Q: A methionine sits among leucines and a valine on one helix of our target, an acyl carrier protein from Streptomycetaceae. What does such a surface ask of a nanobody?

The target is: MADLRADVVAFLRSRRPDLADIPPDLDLIEAEILDSLGFMVLLTLLEERTGHEFDLDTVTREDYRTLARMEERLLARLPDPGPGSGARLPAAGPGGREGRA

The starting binder is: QVQLVESGGGLVQAGGSLRLSCAASGFKYKPLIVWWYRQAPGKEREWVAAINPNFSRTWYADSVKGRFTISRDNAKNTVYLQMNSLKPEDTAVYYCNVLQLIGPFDVEEYWGQGTQVTVSA

Modelled complex:
Amino acid sequence: MADLRADVVAFLRSRRPDLADIPPDLDLIEAEILDSLGFMVLLTLLEERTGHEFDLDTVTREDYRTLARMEERLLARLPDPGPGSGARLPAAGPGGREGRA
Amino acid sequence: QVQLVESGGGLVQAGGSLRLSCAASGFKYKPLIVWWYRQAPGKEREWVAAINPNFSRTWYADSVKGRFTISRDNAKNTVYLQMNSLKPEDTAVYYCNVLQLIGPFDVEEYWGQGTQVTVSA
Repeated sequence: MADLRADVVAFLRSRRPDLADIPPDLDLIEAEILDSLGFMVLLTLLEERTGHEFDLDTVTREDYRTLARMEERLLARLPDPGPGSGARLPAAGPGGREGRA
Repeated sequence: QVQLVESGGGLVQAGGSLRLSCAASGFKYKPLIVWWYRQAPGKEREWVAAINPNFSRTWYADSVKGRFTISRDNAKNTVYLQMNSLKPEDTAVYYCNVLQLIGPFDVEEYWGQGTQVTVSA
């Protein structure tokens, strides 16, 4: 839980490095910190981090309006897999991550 | 070095179809999101469609919804944009953009050179 919240904060700060702190009730949409495209990226990062697949049909702007909302509506939905779930392997990526030339 | 090569552009009459390809080579890790953008003369570059190849999730701009379909072939590291019911307004250079995850929350962005699509009346 704490890792995921910290991950979200780090992502938001990478987009807005001028932010020293992001209050849990700050309206991220009104402040223009997060739009639908930025949220697509954030959601994808969370899925890669956790192995959990969100149901996009149930995700709305209200779910990412604030950090508190994300915690309540999205991050809390990231349970440990129950019996019979597929393997969760946040395995090392493909070989060779040094392609940043 | 990652390279992105768009292909499939050309001249087509209104109402026609084209399929664009974005082939990735030199890949060391899987893409996080692949985007198609376009830029018409004198206009800002705008996104058109996106796909997360790992989860088969797709997104479309309203202007192309129902006419364009993005898809992927992960074995070939290739993303496609099927463009149907083309209009002169779709005339643009179409660009492939790839976001890759290179650390826990560290991403890297790559752009292709673009492929021209021209739709005549």

A: Mutating the binder offers clues. Every structure and outcome here is a computational prediction, and none comes from an assay.

Q: What does a candidate with R57T, L99P, F105L and D106T do?

A: Binder Arg57 forms salt bridges with target Glu47 and Glu53, Leu99 touches target Val41, Phe105 meets target Asp7 and Arg49, and Asp106 has no steady partner. The set is predicted to impair binding. No reliable pose emerges, so the cause is unclear.

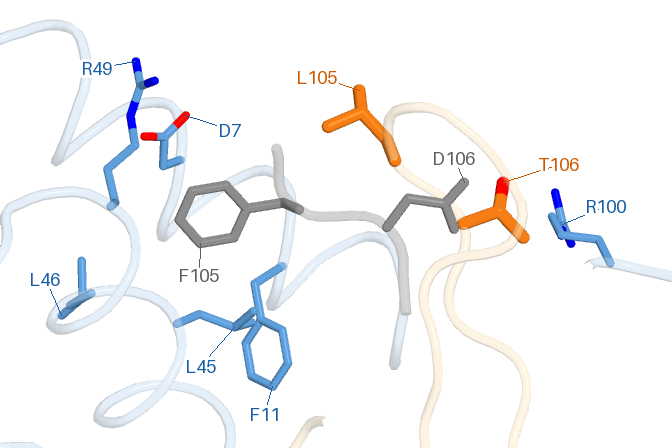
F105L and D106T near target Asp7, Phe11 and Arg49, with old side chains gray, new ones orange and target residues blue. Only one of the repeated predictions is pictured each time, with dashes for its possible hydrogen bonds; the discussion ignores those that don't recur across predictions.

Q: And I33E with P104R?

A: Binder Ile33 rests on target Val41 and Thr44, while Pro104 makes no lasting contact. The pair is computed to be unfavorable. Burying a charge may be costly, but the pose is too uncertain to tell.

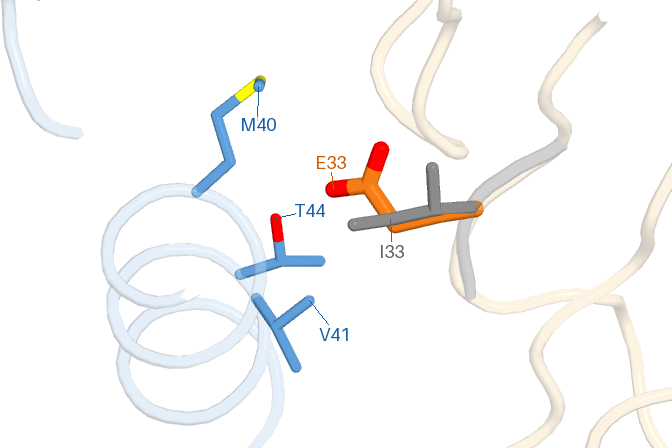
I33E beside target Met40, Val41 and Thr44.

Q: What about I102V alone?

A: Binder Ile102 lies against Arg100 in the target's tail. Shortening it is predicted to be harmless, though without a dependable pose. The starting design remains the current lead.

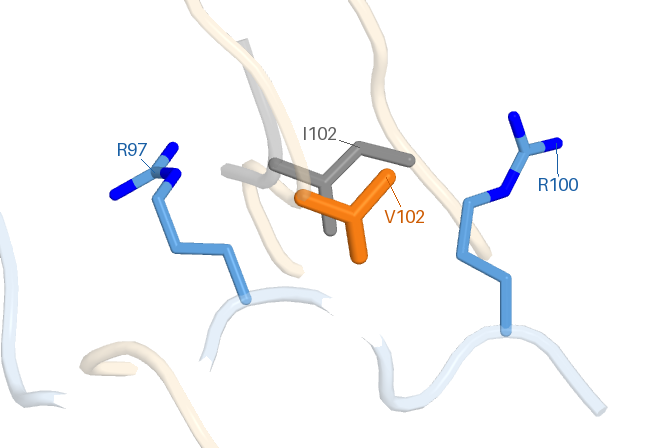
I102V with target Arg97 and Arg100.

Q: How do W35L, L101E, P104R and E109D fare?

A: Binder Trp35 covers target Leu37, Met40 and Val41, and Leu101 grazes target Leu45. Binder Pro104 and Glu109 lack steady partners. This candidate is predicted to improve binding and becomes the current lead. In a shifted pose, Leu35 keeps target Leu37, Glu101 pairs with target Arg49, and Arg104 with target Asp7. Binder Phe105 gains target Leu42 and Leu46. Charge pairing and deeper packing may both contribute.

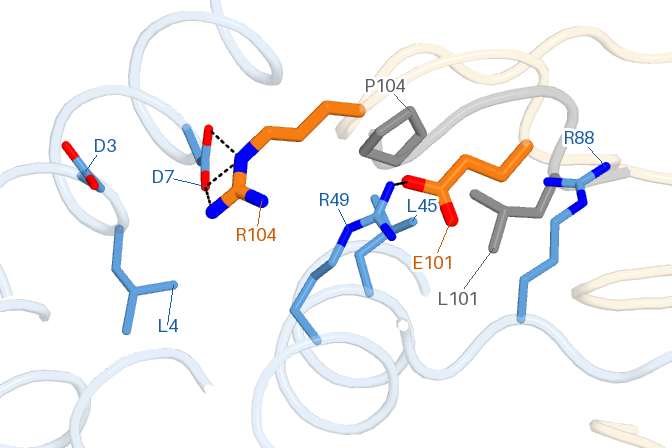
P104R and L101E near target Asp7, Leu45 and Arg49.

Q: What happens with R57Q and F105Y?

A: Binder Arg57 holds target Glu47, Leu56 and the Phe54 backbone, while binder Phe105 nestles against target Leu42, Leu45 and Leu46. The mutations are expected to reduce affinity. Two anchors change together, and no trustworthy pose separates their effects.

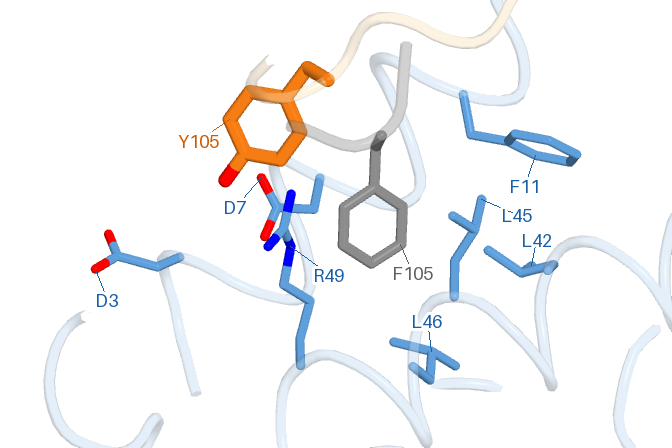
F105Y among target Phe11, Leu42, Leu45 and Leu46.

Q: And K30R with F55R?

A: Binder Lys30 has no regular partner, and Phe55 leans on target Glu47 and Glu53. The pair is computed to be favorable and is carried forward. Arg30 bridges to target Glu48, while Arg55 makes no stable contact. As the pose moves, binder Phe105 and Val107 reach target Phe11, and Asp109 pairs with target Arg15. Added positive charge may suit this acidic edge of the site.

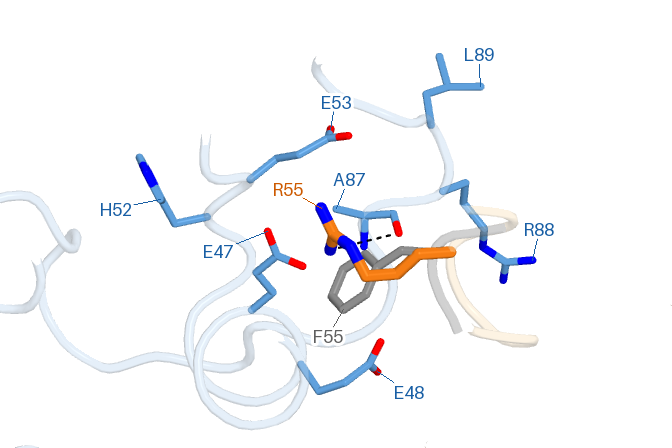
F55R near target Glu47, Glu48 and Glu53.

Q: What do R57W and E101Y change?

A: Binder Arg57 and Glu101 form salt bridges with target Glu47 and Arg49, respectively. Predicted binding is about the same, so the current lead stands. Trp57 lies on target Glu47 and Leu56, and Tyr101 on target Leu45 and Glu48. Aromatic packing perhaps offsets the lost charge pairs.

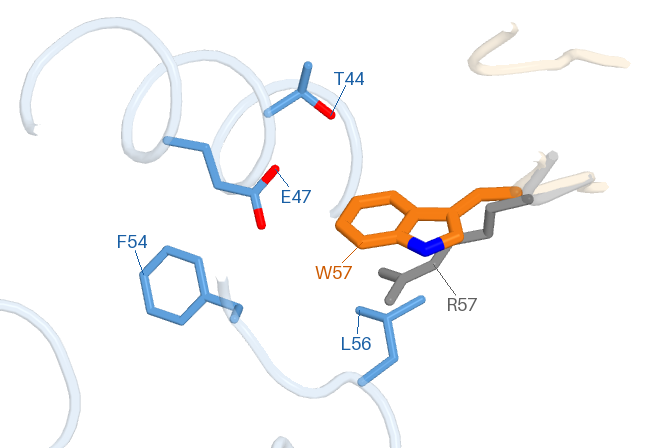
R57W beside target Glu47, Phe54 and Leu56.

Q: How about L99W?

A: Binder Leu99 touches only target Val41. The mutation is expected to enhance affinity and joins the current lead. Trp99 spans target Arg15, Leu37 and Val41, and binder Tyr37 settles onto that same leucine. The broad ring probably fills space that the smaller side chain leaves open.

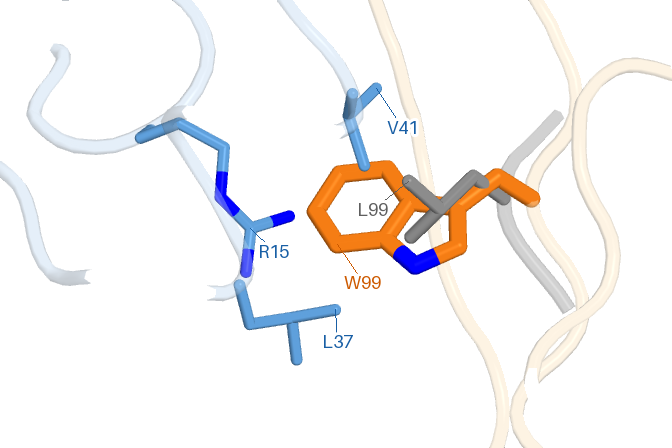
L99W with target Arg15, Leu37 and Val41.

Q: What of R30T plus R104Y?

A: In the current lead's model, binder Arg30 contacts the target's tail from Leu89 to Ala91, and Arg104 pairs with target Asp7. This candidate is predicted to be harmful to binding. Thr30 only brushes target Pro90, and Tyr104 skims target Asp7 and Arg49, suggesting that the arginines' reach or charge matters.

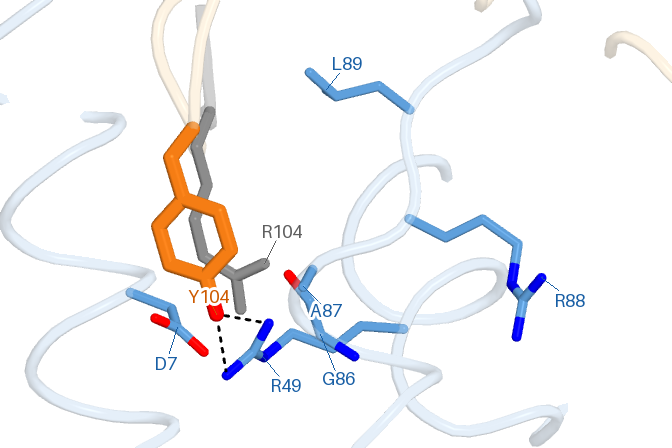
R104Y near target Asp7, Arg49 and Leu89.

Q: And F105Y by itself?

A: Binder Phe105 occupies a pocket lined by target Phe11, Leu42, Leu45 and Leu46, flanked by Asp7 and Arg49. The mutation is predicted to impair binding severely. Tyr105 loses target Leu42 and picks up Ala10, likely because its hydroxyl fits poorly in the oily interior.

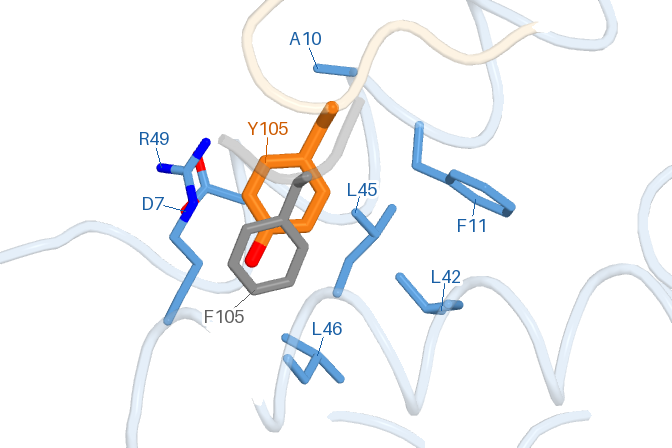
F105Y among target Ala10, Phe11, Leu42 and Leu46.

Q: What comes of I33E with D106V?

A: Binder Ile33 contacts target Met40, Val41 and Thr44, and Asp106 touches target Ser14. The pair is predicted to be helpful, giving a new current lead. Both positions keep those partners, and Glu33 adds a hydrogen bond to target Thr44. Either mutation could be responsible, and the earlier setback with I33E suggests that context matters.

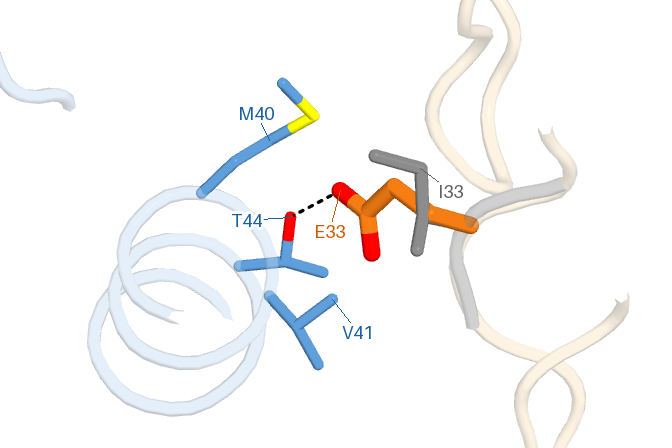
I33E against target Met40, Val41 and Thr44.

Q: How do R57K and F105H compare?

A: Binder Arg57 grips target Glu47 and the Phe54 backbone, while binder Phe105 fills its pocket. The candidate is computed to be strongly unfavorable. Lys57 bridges to target Glu47 and Glu53, but His105 touches only target Ala10. The vacated pocket is a plausible cause, though not an isolated one.

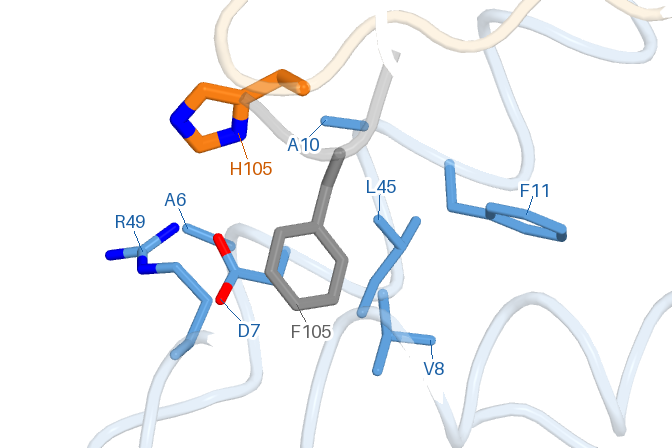
F105H near target Ala10, Phe11 and Leu45.

Q: Does N52T matter?

A: Binder Asn52 hardly reaches target Thr44. The mutation is computed to be neutral and is not kept. Thr52 is just as peripheral, which may be why.

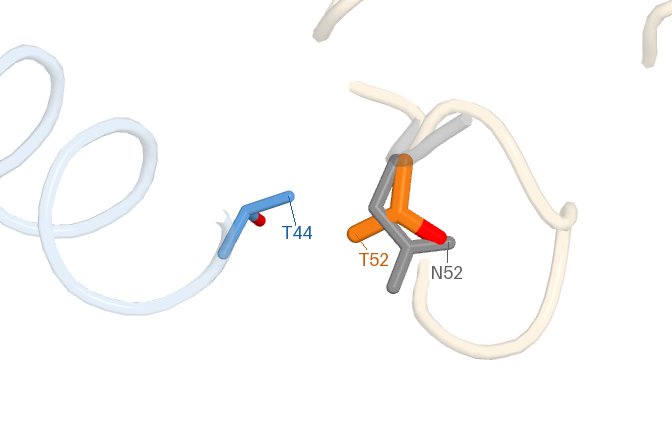
N52T beside target Thr44.

Q: What about L32F, P53E, S56V and V106A together?

A: Binder Leu32, Pro53 and Val106 rest on target Leu45, Thr44 and Ser14, respectively, and binder Ser56 has no steady contact. The combination is expected to reduce affinity. Phe32 adds target Val41, but binder Glu53 and Val56 find no partner, and Ala106 makes only glancing contact. The salt bridge from Arg30 to target Glu48 also disappears, so the losses seem to outweigh the gains.

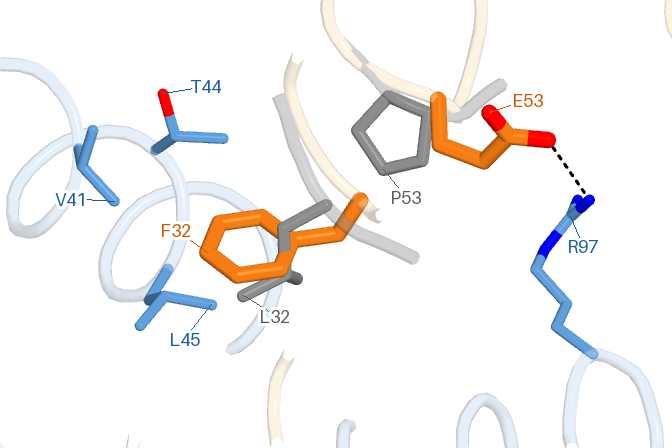
L32F and P53E near target Val41, Thr44 and Leu45.

Q: And F105T?

A: Binder Phe105 contacts the pocket leucines and shares a backbone hydrogen bond with target Phe11. Threonine is predicted to be very harmful. It keeps that bond and adds one to the backbone of target Asp7, but loses the leucines. Hydrogen bonds apparently cannot replace the buried ring.

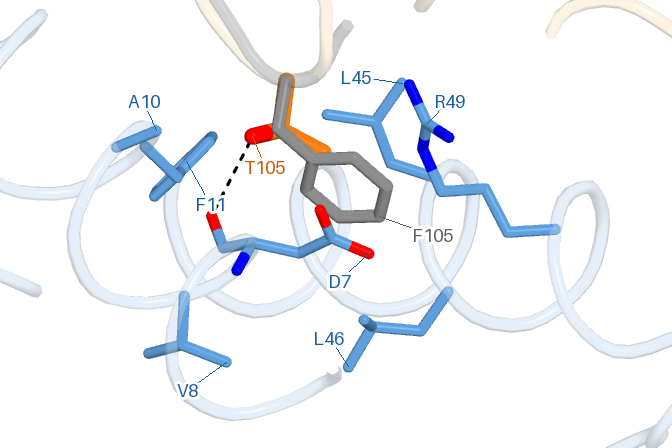
F105T with target Asp7, Phe11, Leu45 and Leu46.

Q: What does P53L do?

A: Binder Pro53 sits against target Thr44. The mutation is computed to be unfavorable. Leu53 has no lasting contact, and although new hydrogen bonds form nearby, binder Arg30 loses target Glu48. Both replacements at this position share that loss, so proline may hold the loop in a useful shape.

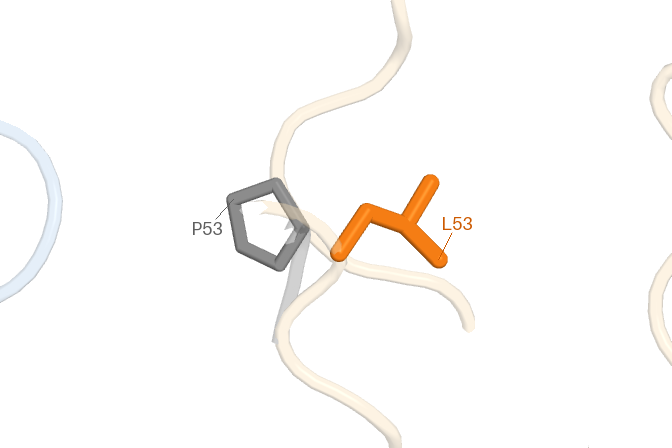
P53L on the binder, with no target residue near enough to draw.

Q: Which candidate is best overall?

A: The one carrying K30R, I33E, W35L, F55R, L99W, L101E, P104R, D106V and E109D. Together they are predicted to improve binding greatly over the start, with a confidently modelled interface.

Its sequence is: QVQLVESGGGLVQAGGSLRLSCAASGFKYRPLEVLWYRQAPGKEREWVAAINPNRSRTWYADSVKGRFTISRDNAKNTVYLQMNSLKPEDTAVYYCNVWQEIGRFVVEDYWGQGTQVTVSA

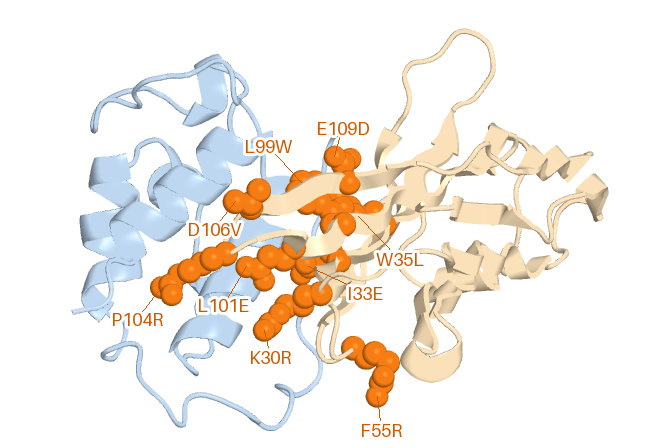
The final complex, with the target pale blue, the binder pale orange and side chains that differ from the start as orange spheres.

Q: So what does this target want from a binder?

A: Above all, the predictions favor phenylalanine at binder position 105, in the pocket formed by target Phe11, Leu42, Leu45 and Leu46. Single mutations also support a broad tryptophan at 99, over target Arg15 and Val41, and proline at 53, against target Thr44. Binder Glu33, Ala50 and Trp59 cover target Met40.

Around this core, the predictions favor complementary charges: binder Arg30, Arg57, Arg104 and Asp109 face target Glu48, Glu47, Asp7 and Arg15, respectively. That evidence comes from combined mutations and is less certain, and tryptophan at 57 appears tolerable alongside Tyr101. The changes to avoid are replacing binder Pro53, removing Arg30 and Arg104 together, and especially putting a smaller or more polar side chain at 105.